Substitutions in a nanobody directed at a mycobacterial YCII-related domain

The site on this YCII-related domain-containing protein from a Mycobacterium species posed a largely polar problem. A binder had to accommodate the acids, amides and hydroxyls of a helical surface and its neighboring strand and loops, with few hydrophobic side chains to cover. All structures and binding outcomes here were predicted computationally, and none was measured.

Target sequence: MPDSKSPGQEHSSPPTQDYWVAVCTPEDTASDDDIAEILPTHLQWVRSVEDSNQLFLAGPLLSGPGVRRGSGIMIFRASDESAALDIANQDPFTTSGLRTFVLYHWQPNEGSLSLHLTLSDRRYEWR

Starting nanobody sequence: EVQLVESGGGLVQAGDSLRLSCTASGRTSSIFLMAWFRQAPGKEREFVSVINWYIGKTDYADSVRGRFSISADSAKNTVYLQMNSLKPEDTAVYYCAVRFAGGPIRGITESDLDHWGQGTQVTVSS

This is the structural model for those sequences.
């Protein structure tokens, strides 16, 4: 995992990798059937972004103020805003008019990750 | 910063055709859509046409549907508006505009656009 980047982190330079958070919101007119029709194409696209190492994390927002079915977050690795926009703008949900997004430049400064790897089962879990 | 330059406006007679161009320069790598709006004297700016930069999907205002055609040459960062069968009611300043972040292509209003050109005058004499 890359180290966090922050103006307040003085003892070591964090990695220079930039992260960009797309907070995705379905259009009011996007029905569940519209979402279901495009979902396979969207997931194929997400896999390609993941395979090219441009996707850090992604997933649906399940509840909260303003959250609706189809709401989600995608976090991209991109060098600048234009590169991040170019990734996000290609989302089939977006090009078909079902979702829009707001993009944020994000720096993960705090956190921890745990990985449980079971070699006999060739299985891992996030903890 | 993006810059948008419209060209191709002018004075024509009713029934004539005219082709507008809008060339984007500077920050162009993340354009999601480009649109044409127009403003007649004393009126609010109104939507004319739009094209999605990634898939080429288009939409038109009802008043121009069937007469105007929008197209893009992404290699030149240019969008075109072919205006056929021009009417005196088409007289306006035509503005090119862009949106960078994705969104719907239907029902676009002024507030959906991020940057605007300076406009080009089209005058259709009766």
């Amino acid at each position: 995992m890359p180290d966090s980047k922050s103006p307040g982190q003085e003892h070591s330079s964090p990695p220079t990798q930039d992260y960009w958070v797309a907070v995705c919101t379905p259009e009011d007119t996007a029905s569940d059937d519209d979402i279901a029709e495009i979902l396979p194409t969207h997931l194929q696209w997400v896999r390609s972004v993941e395979d090219s190492n441009q996707l850090f994390l992604a997933g649906p927002l399940l509840s909260g103020p303003g959250v609706r079915r189809g709401s989600g977050i995608m976090i991209f690795r991109a060098s600048d805003e234009s590169a991040a926009l170019d990734i996000a703008n290609q989302d089939p949900f977006t090009t078909s008019g079902l979702r829009t997004f707001v993009l944020y430049h994000w720096q993960p400064n705090e956190g921890s990750l745990s990985l449980h790897l079971t070699l006999s089962d060739r299985r891992y879990e996030w903890r | 910063e993006v810059q948008l330059v419209e060209s191709g406006g002018g004075l024509v007679q009713a029934g004539d055709s005219l082709r507008l161009s809008c060339t984007a320069s500077g920050r162009t790598s993340s354009i999601f859509l480009m649109a044409w709006f127009r403003q007649a004297p004393g009126k609010e700016r109104e939507f004319v046409s739009v094209i999605n930069w990634y898939i080429g999907k288009t939409d038109y205002a009802d008043s121009v549907r069937g007469r105007f055609s929008i197209s893009a040459d992404s290699a030149k960062n240019t969008v075109y508006l072919q205006m056929n069968s021009l009417k005196p009611e088409d007289t306006a300043v035509y503005y090119c505009a862009v949106r960078f972040a994705g969104g719907p292509i239907r029902g676009i209003t002024e507030s959906d656009l991020d940057h605007w050109g300076q406009g080009t005058q089209v005058t259709v004499s009766s």

Residues were numbered sequentially along each chain, not by an antibody scheme. Every substitution was made in the nanobody, and each mutant was compared with the parent, the best design up to that point.

The first mutant carried p.Pro104Ala in CDR3, where the proline rested against target Glu27. Computed binding was essentially unchanged, and the parent was kept. Alanine contacted target Glu27 and Gly97 and formed a backbone hydrogen bond to Glu27, which may have offset the loss of the rigid ring.

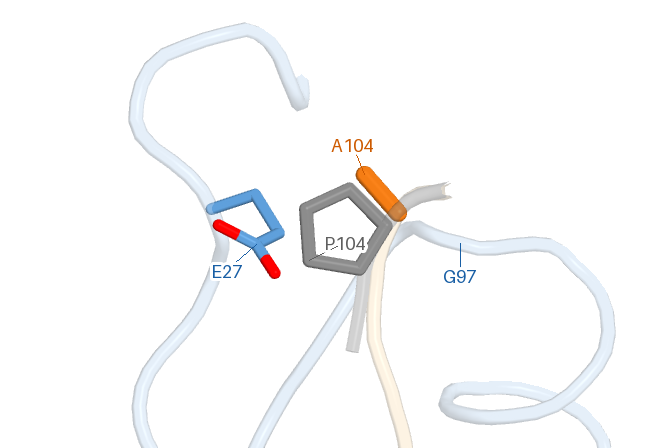
The p.Pro104Ala substitution near target Glu27 and Gly97, with the old side chain in gray, the new one in orange and target residues in blue. Throughout, dashed lines are the polar contacts of just the one model drawn; the text counts only contacts that most of the models share.

In CDR1, p.Ser29Lys replaced a serine that only grazed target Ser82 and Asp86. Computed binding went up, and this mutant became the parent. Lysine lay lightly against target Ser82, Ala83 and Asp86, while nanobody Tyr54 gained packing against Asp86. A positive charge plausibly suited this acidic stretch, although no salt bridge from the lysine appeared.

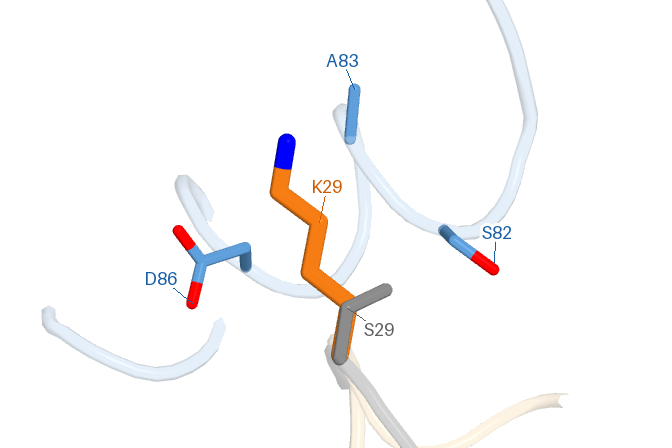
The p.Ser29Lys substitution beside target Ser82, Ala83 and Asp86.

The p.Pro104Ala substitution was repeated in this background, where the proline touched target Glu27 and Gly97. It again proved neutral by the score and was not retained. Alanine kept those contacts and added the backbone bond to Glu27, while nanobody Tyr54 lost its packing against target Asp86. The proline ring appeared dispensable.

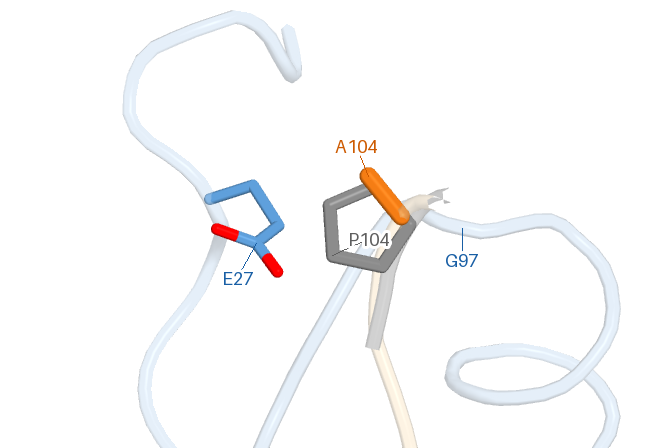
The p.Pro104Ala substitution in the Lys29 background, with target Glu27 and Gly97.

Next, p.Gly103Tyr altered a CDR3 glycine in marginal contact with target Thr94, Arg99 and Thr100. This was predicted to destabilize the complex severely, and the mutant was discarded. No reliable binding arrangement emerged. The loop probably lacked room for an aromatic ring or needed a backbone shape that glycine adopts most easily.

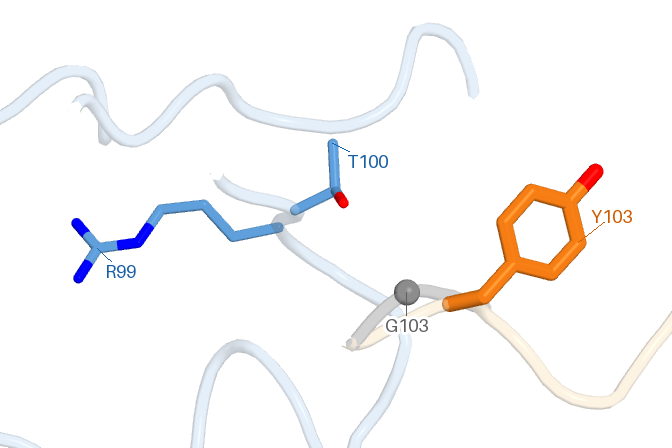
The p.Gly103Tyr substitution near target Arg99 and Thr100.

The CDR2 substitution p.Tyr54Arg removed a tyrosine that hydrogen-bonded to target Asp86 and lay against Asp86, Asn89 and Gln90. The mutant was far inferior by the score, so the parent stood. The mutant could not be placed on the target with confidence. Although arginine can pair with aspartate, its flexible chain presumably could not replace a flat ring holding a hydroxyl in position.

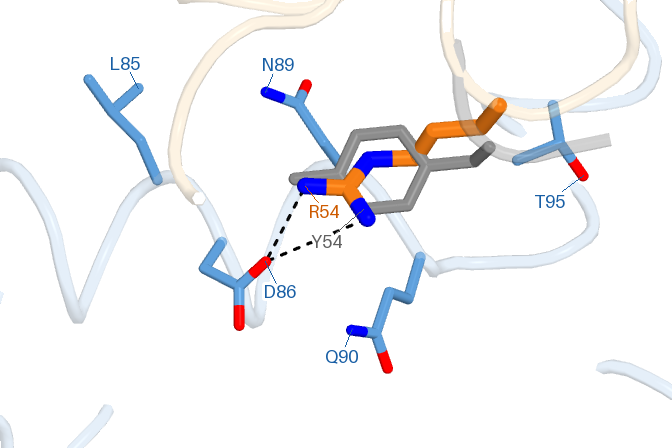
The p.Tyr54Arg substitution with target Leu85, Asp86, Asn89, Gln90 and Thr95.

With p.Phe100Trp, a larger ring replaced a CDR3 phenylalanine that formed a backbone hydrogen bond to target Asn89. Computed binding hardly moved, and phenylalanine stayed. Tryptophan preserved the bond, though the salt bridge between nanobody Arg27 and target Glu81 was lost. A main-chain interaction may have been indifferent to which ring was attached.

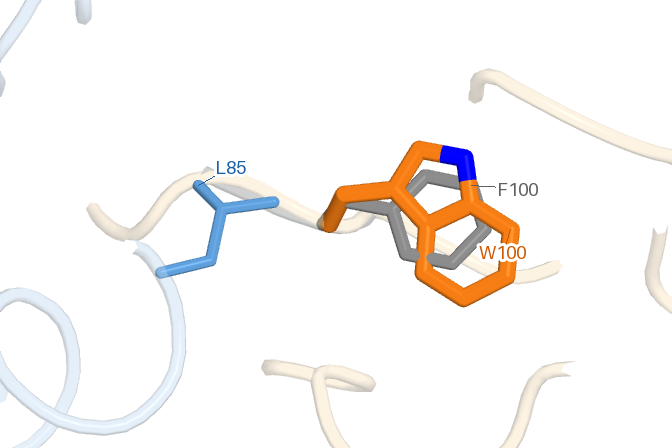
The p.Phe100Trp substitution near target Leu85.

In the p.Phe32Ala mutant, the residue replaced was a CDR1 phenylalanine covering target Asn89, Thr94 and Thr95. The change was computed to be highly unfavorable and was dropped. The modelled complex became uncertain, probably because a methyl group left empty the space that the ring had filled.

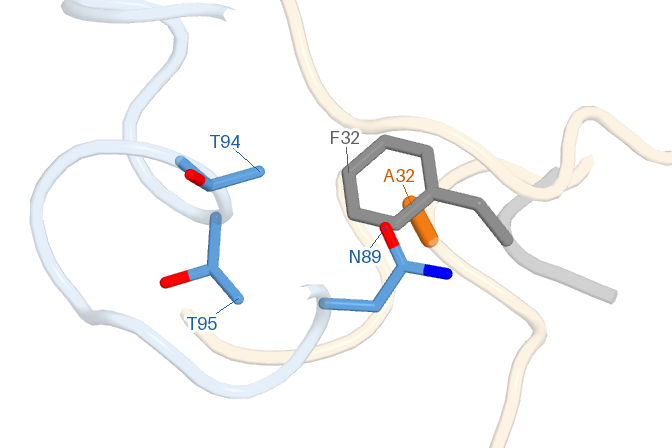
The p.Phe32Ala substitution facing target Asn89, Thr94 and Thr95.

Nearby, p.Ser30Leu changed a serine that sat against target Ser82 and Leu85 and made a backbone hydrogen bond to Asn89. Computed binding fell steeply, leaving the parent in place. No dependable pose was found. Target Leu85 offered a hydrophobic partner, but the loop apparently ran too close to the helix to admit a branched side chain.

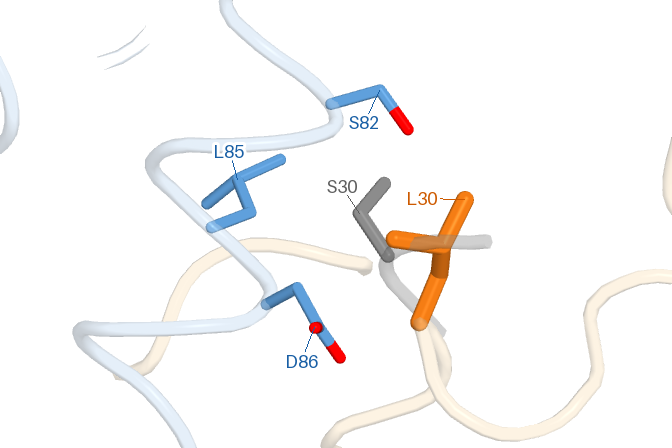
The p.Ser30Leu substitution with target Ser82, Leu85 and Asp86.

The p.Asn52Glu substitution exchanged a CDR2 asparagine that just reached target Thr95. It was expected to hurt binding greatly and was not adopted. The prediction gave no trustworthy interface. The faint original contact did not explain so large an effect, although a longer, charged side chain may have been hard to accommodate there.

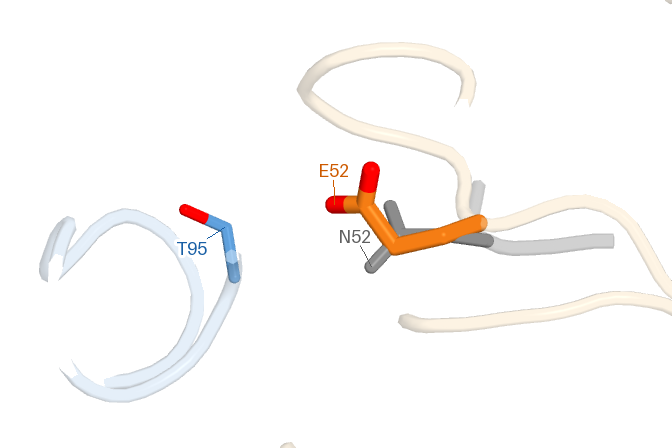
The p.Asn52Glu substitution next to target Thr95.

At position 29, p.Lys29His replaced the lysine that skimmed target Ser82, Ala83 and Asp86. The result was far inferior by the score, and lysine was kept. Histidine contacted only Ser82, and nanobody Tyr54 lost its packing against target Asp86. A shorter, mostly neutral ring probably supplied neither the reach nor the charge of lysine.

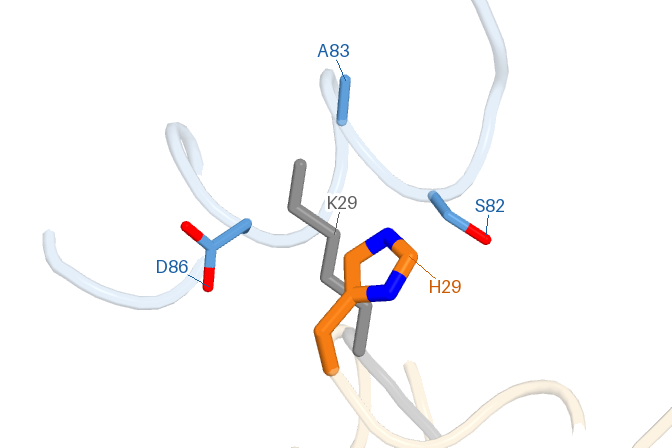
The p.Lys29His substitution beside target Ser82, Ala83 and Asp86.

The p.Ser30Gly mutant lacked the serine side chain that touched target Ser82 and Leu85, next to the backbone bond to Asn89. This substitution was predicted to stabilize the complex and was carried forward. Glycine retained the bond and gave up the other contacts, while nanobody Phe100 gained contact with target Leu85. Removing the side chain may have let the loops settle closer to the helix.

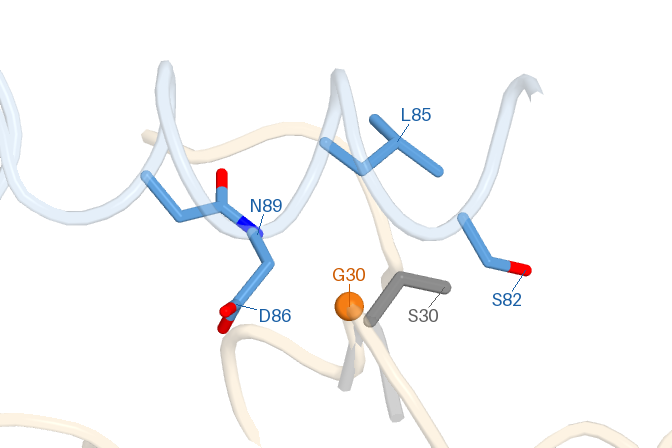
The p.Ser30Gly substitution with target Ser82, Leu85, Asp86 and Asn89.

In this parent, nanobody Lys29 lay against target Ser82, Ala83 and Asp86, and p.Lys29Arg exchanged it for another base. The score was about level, so lysine remained. Arginine kept these contacts and added a salt bridge to Asp86. The lack of further benefit suggested that a long, positive side chain mattered more than a particular ion pair.

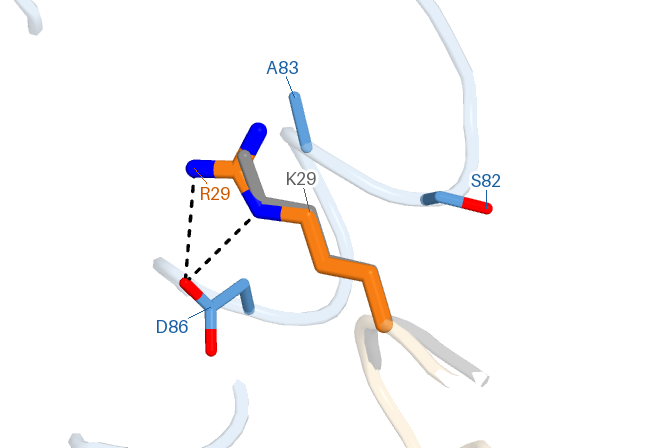
The p.Lys29Arg substitution beside target Ser82, Ala83 and Asp86.

In CDR3, p.Gly102Ser replaced a glycine whose backbone hydrogen-bonded to target Asn89 and Thr100. Computed binding went down sharply, and the mutant was set aside. Its position on the target could not be established. Even a small side chain probably obstructed the close main-chain approach that these bonds required.

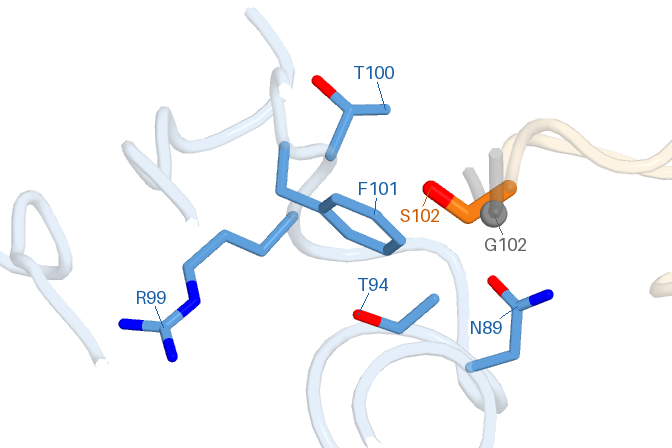
The p.Gly102Ser substitution with target Asn89, Thr94, Arg99, Thr100 and Phe101.

The p.Tyr54Phe substitution removed the hydroxyl from the tyrosine that bonded to target Asp86 and rested on Asn89 and Gln90. It was computed to be strongly unfavorable, and tyrosine was retained. No convincing complex was obtained. Because the ring was still present, the result pointed to the hydroxyl and its bond to Asp86 as important.

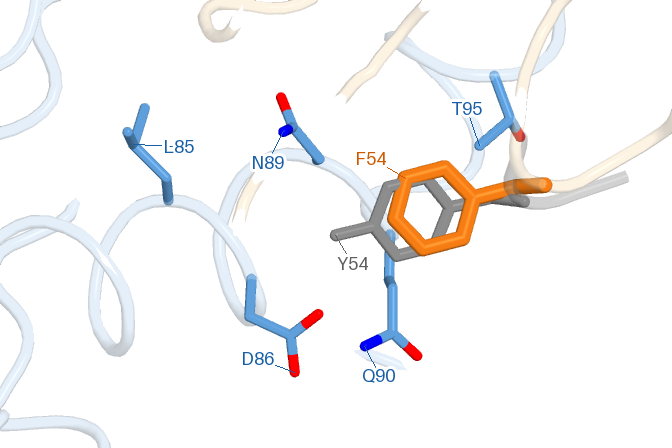
The p.Tyr54Phe substitution with target Leu85, Asp86, Asn89, Gln90 and Thr95.

Another mutant, p.Pro104Glu, changed the proline contacting target Glu27 and Gly97. It was superior by the score and became the parent. Glutamate contacted Glu27 and formed a backbone hydrogen bond to it, while nanobody Asn52 gained a hydrogen bond to the backbone of target Thr95. Alanine had also bonded to Glu27 without benefit, so that bond alone was an unlikely cause. A small shift of the interface may have contributed, but the contacts did not explain why an acid was favored beside another acid.

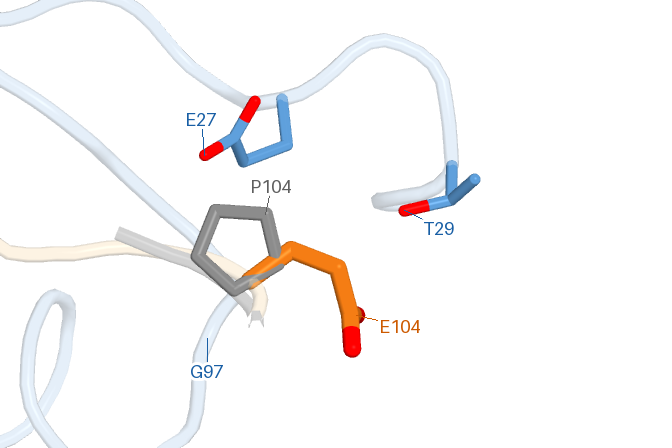
The p.Pro104Glu substitution near target Glu27, Thr29 and Gly97.

With p.Gly30Ala, a methyl group was added to the glycine whose backbone bonded to target Asn89. This was expected to hurt binding and was not kept. Alanine preserved the bond and touched target Ser82, Leu85 and Asp86, but nanobody Lys29 lost contact with target Ala83. The new contacts probably reflected crowding more than useful packing.

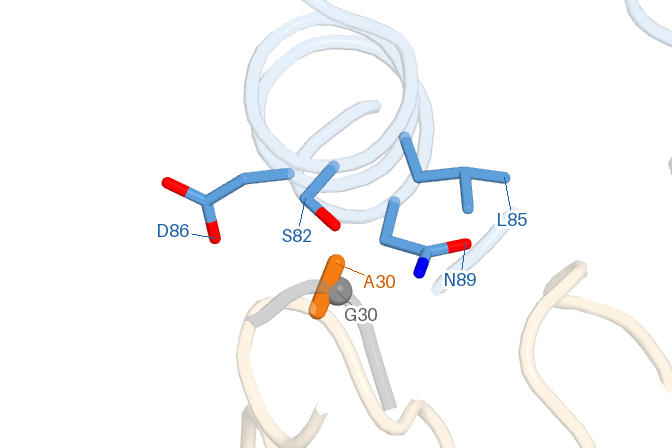
The p.Gly30Ala substitution with target Ser82, Leu85, Asp86 and Asn89.

The p.Gly30Ser substitution restored the starting residue in place of that same glycine bonded to target Asn89. Computed binding dropped markedly, and glycine stayed. Serine touched target Ser82 and Leu85, but the Asn89 bond disappeared. Nanobody Arg27 also lost its hydrogen bond to target Ser82, and nanobody Lys29 lost contact with target Ser82 and Ala83. Serine had been accommodated in the starting design, but here it seemed to push CDR1 off the helix.

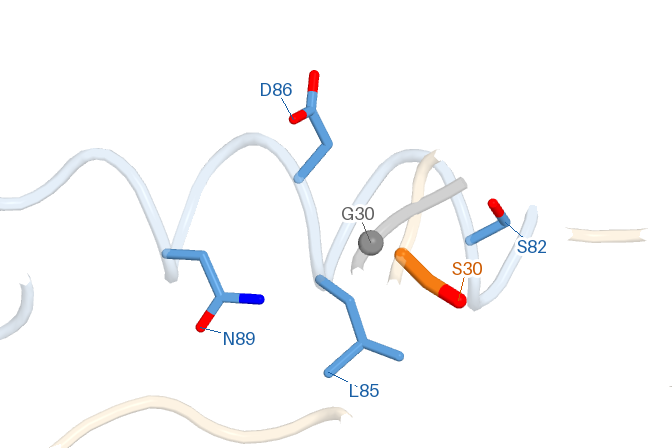
The p.Gly30Ser substitution with target Ser82, Leu85, Asp86 and Asn89.

In the p.Tyr54Asp mutant, an acid replaced the tyrosine that bonded to target Asp86 and covered Asn89 and Gln90. Substantial destabilization of the complex was predicted, and the parent was kept. The binding geometry was left unresolved. Aspartate lacked both the ring and the hydroxyl donor, and it may also have repelled Asp86.

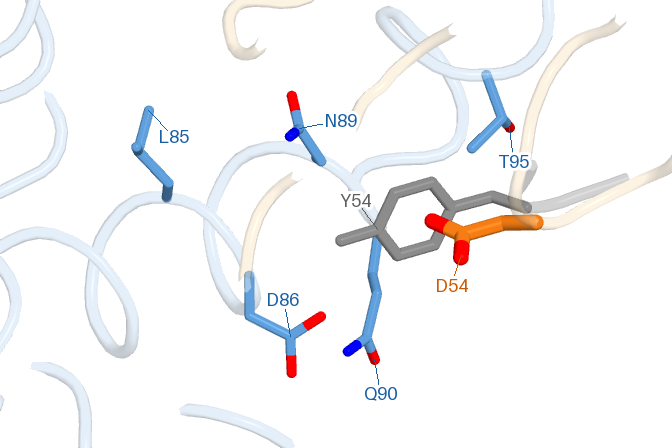
The p.Tyr54Asp mutant superimposed on the parent's pose, with target Leu85, Asp86, Asn89, Gln90 and Thr95.

The best design overall combined p.Ser29Lys, p.Ser30Gly and p.Pro104Glu. It was far superior to the starting nanobody by the score, and its interface was predicted with confidence.

Final nanobody sequence: EVQLVESGGGLVQAGDSLRLSCTASGRTKGIFLMAWFRQAPGKEREFVSVINWYIGKTDYADSVRGRFSISADSAKNTVYLQMNSLKPEDTAVYYCAVRFAGGEIRGITESDLDHWGQGTQVTVSS

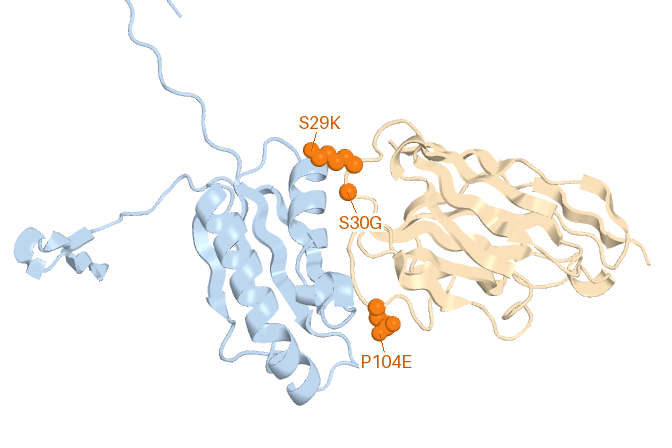
The final complex, with the target in pale blue, the nanobody in pale orange and the side chains that differ from the start as orange spheres.

The predictions favored an interface centered on target Asn89, which made hydrogen bonds with the backbone at nanobody positions 30, 100 and 102 and was flanked by nanobody Phe32 and Tyr54. They called for glycine at 30 and 102, a large hydrophobic ring at 32, and tyrosine at 54 to bond with target Asp86. Along the acidic helix, they favored lysine or arginine at nanobody position 29, while nanobody Arg27, never varied, paired with target Glu81. Elsewhere in the nanobody, asparagine suited position 52, either phenylalanine or tryptophan served at 100, and glutamate was preferred at 104 for unclear reasons. The changes to avoid, according to the predictions, were side chains at 30 or 102, bulk at 103, histidine at 29, glutamate at 52, and loss of the Phe32 ring or the Tyr54 hydroxyl.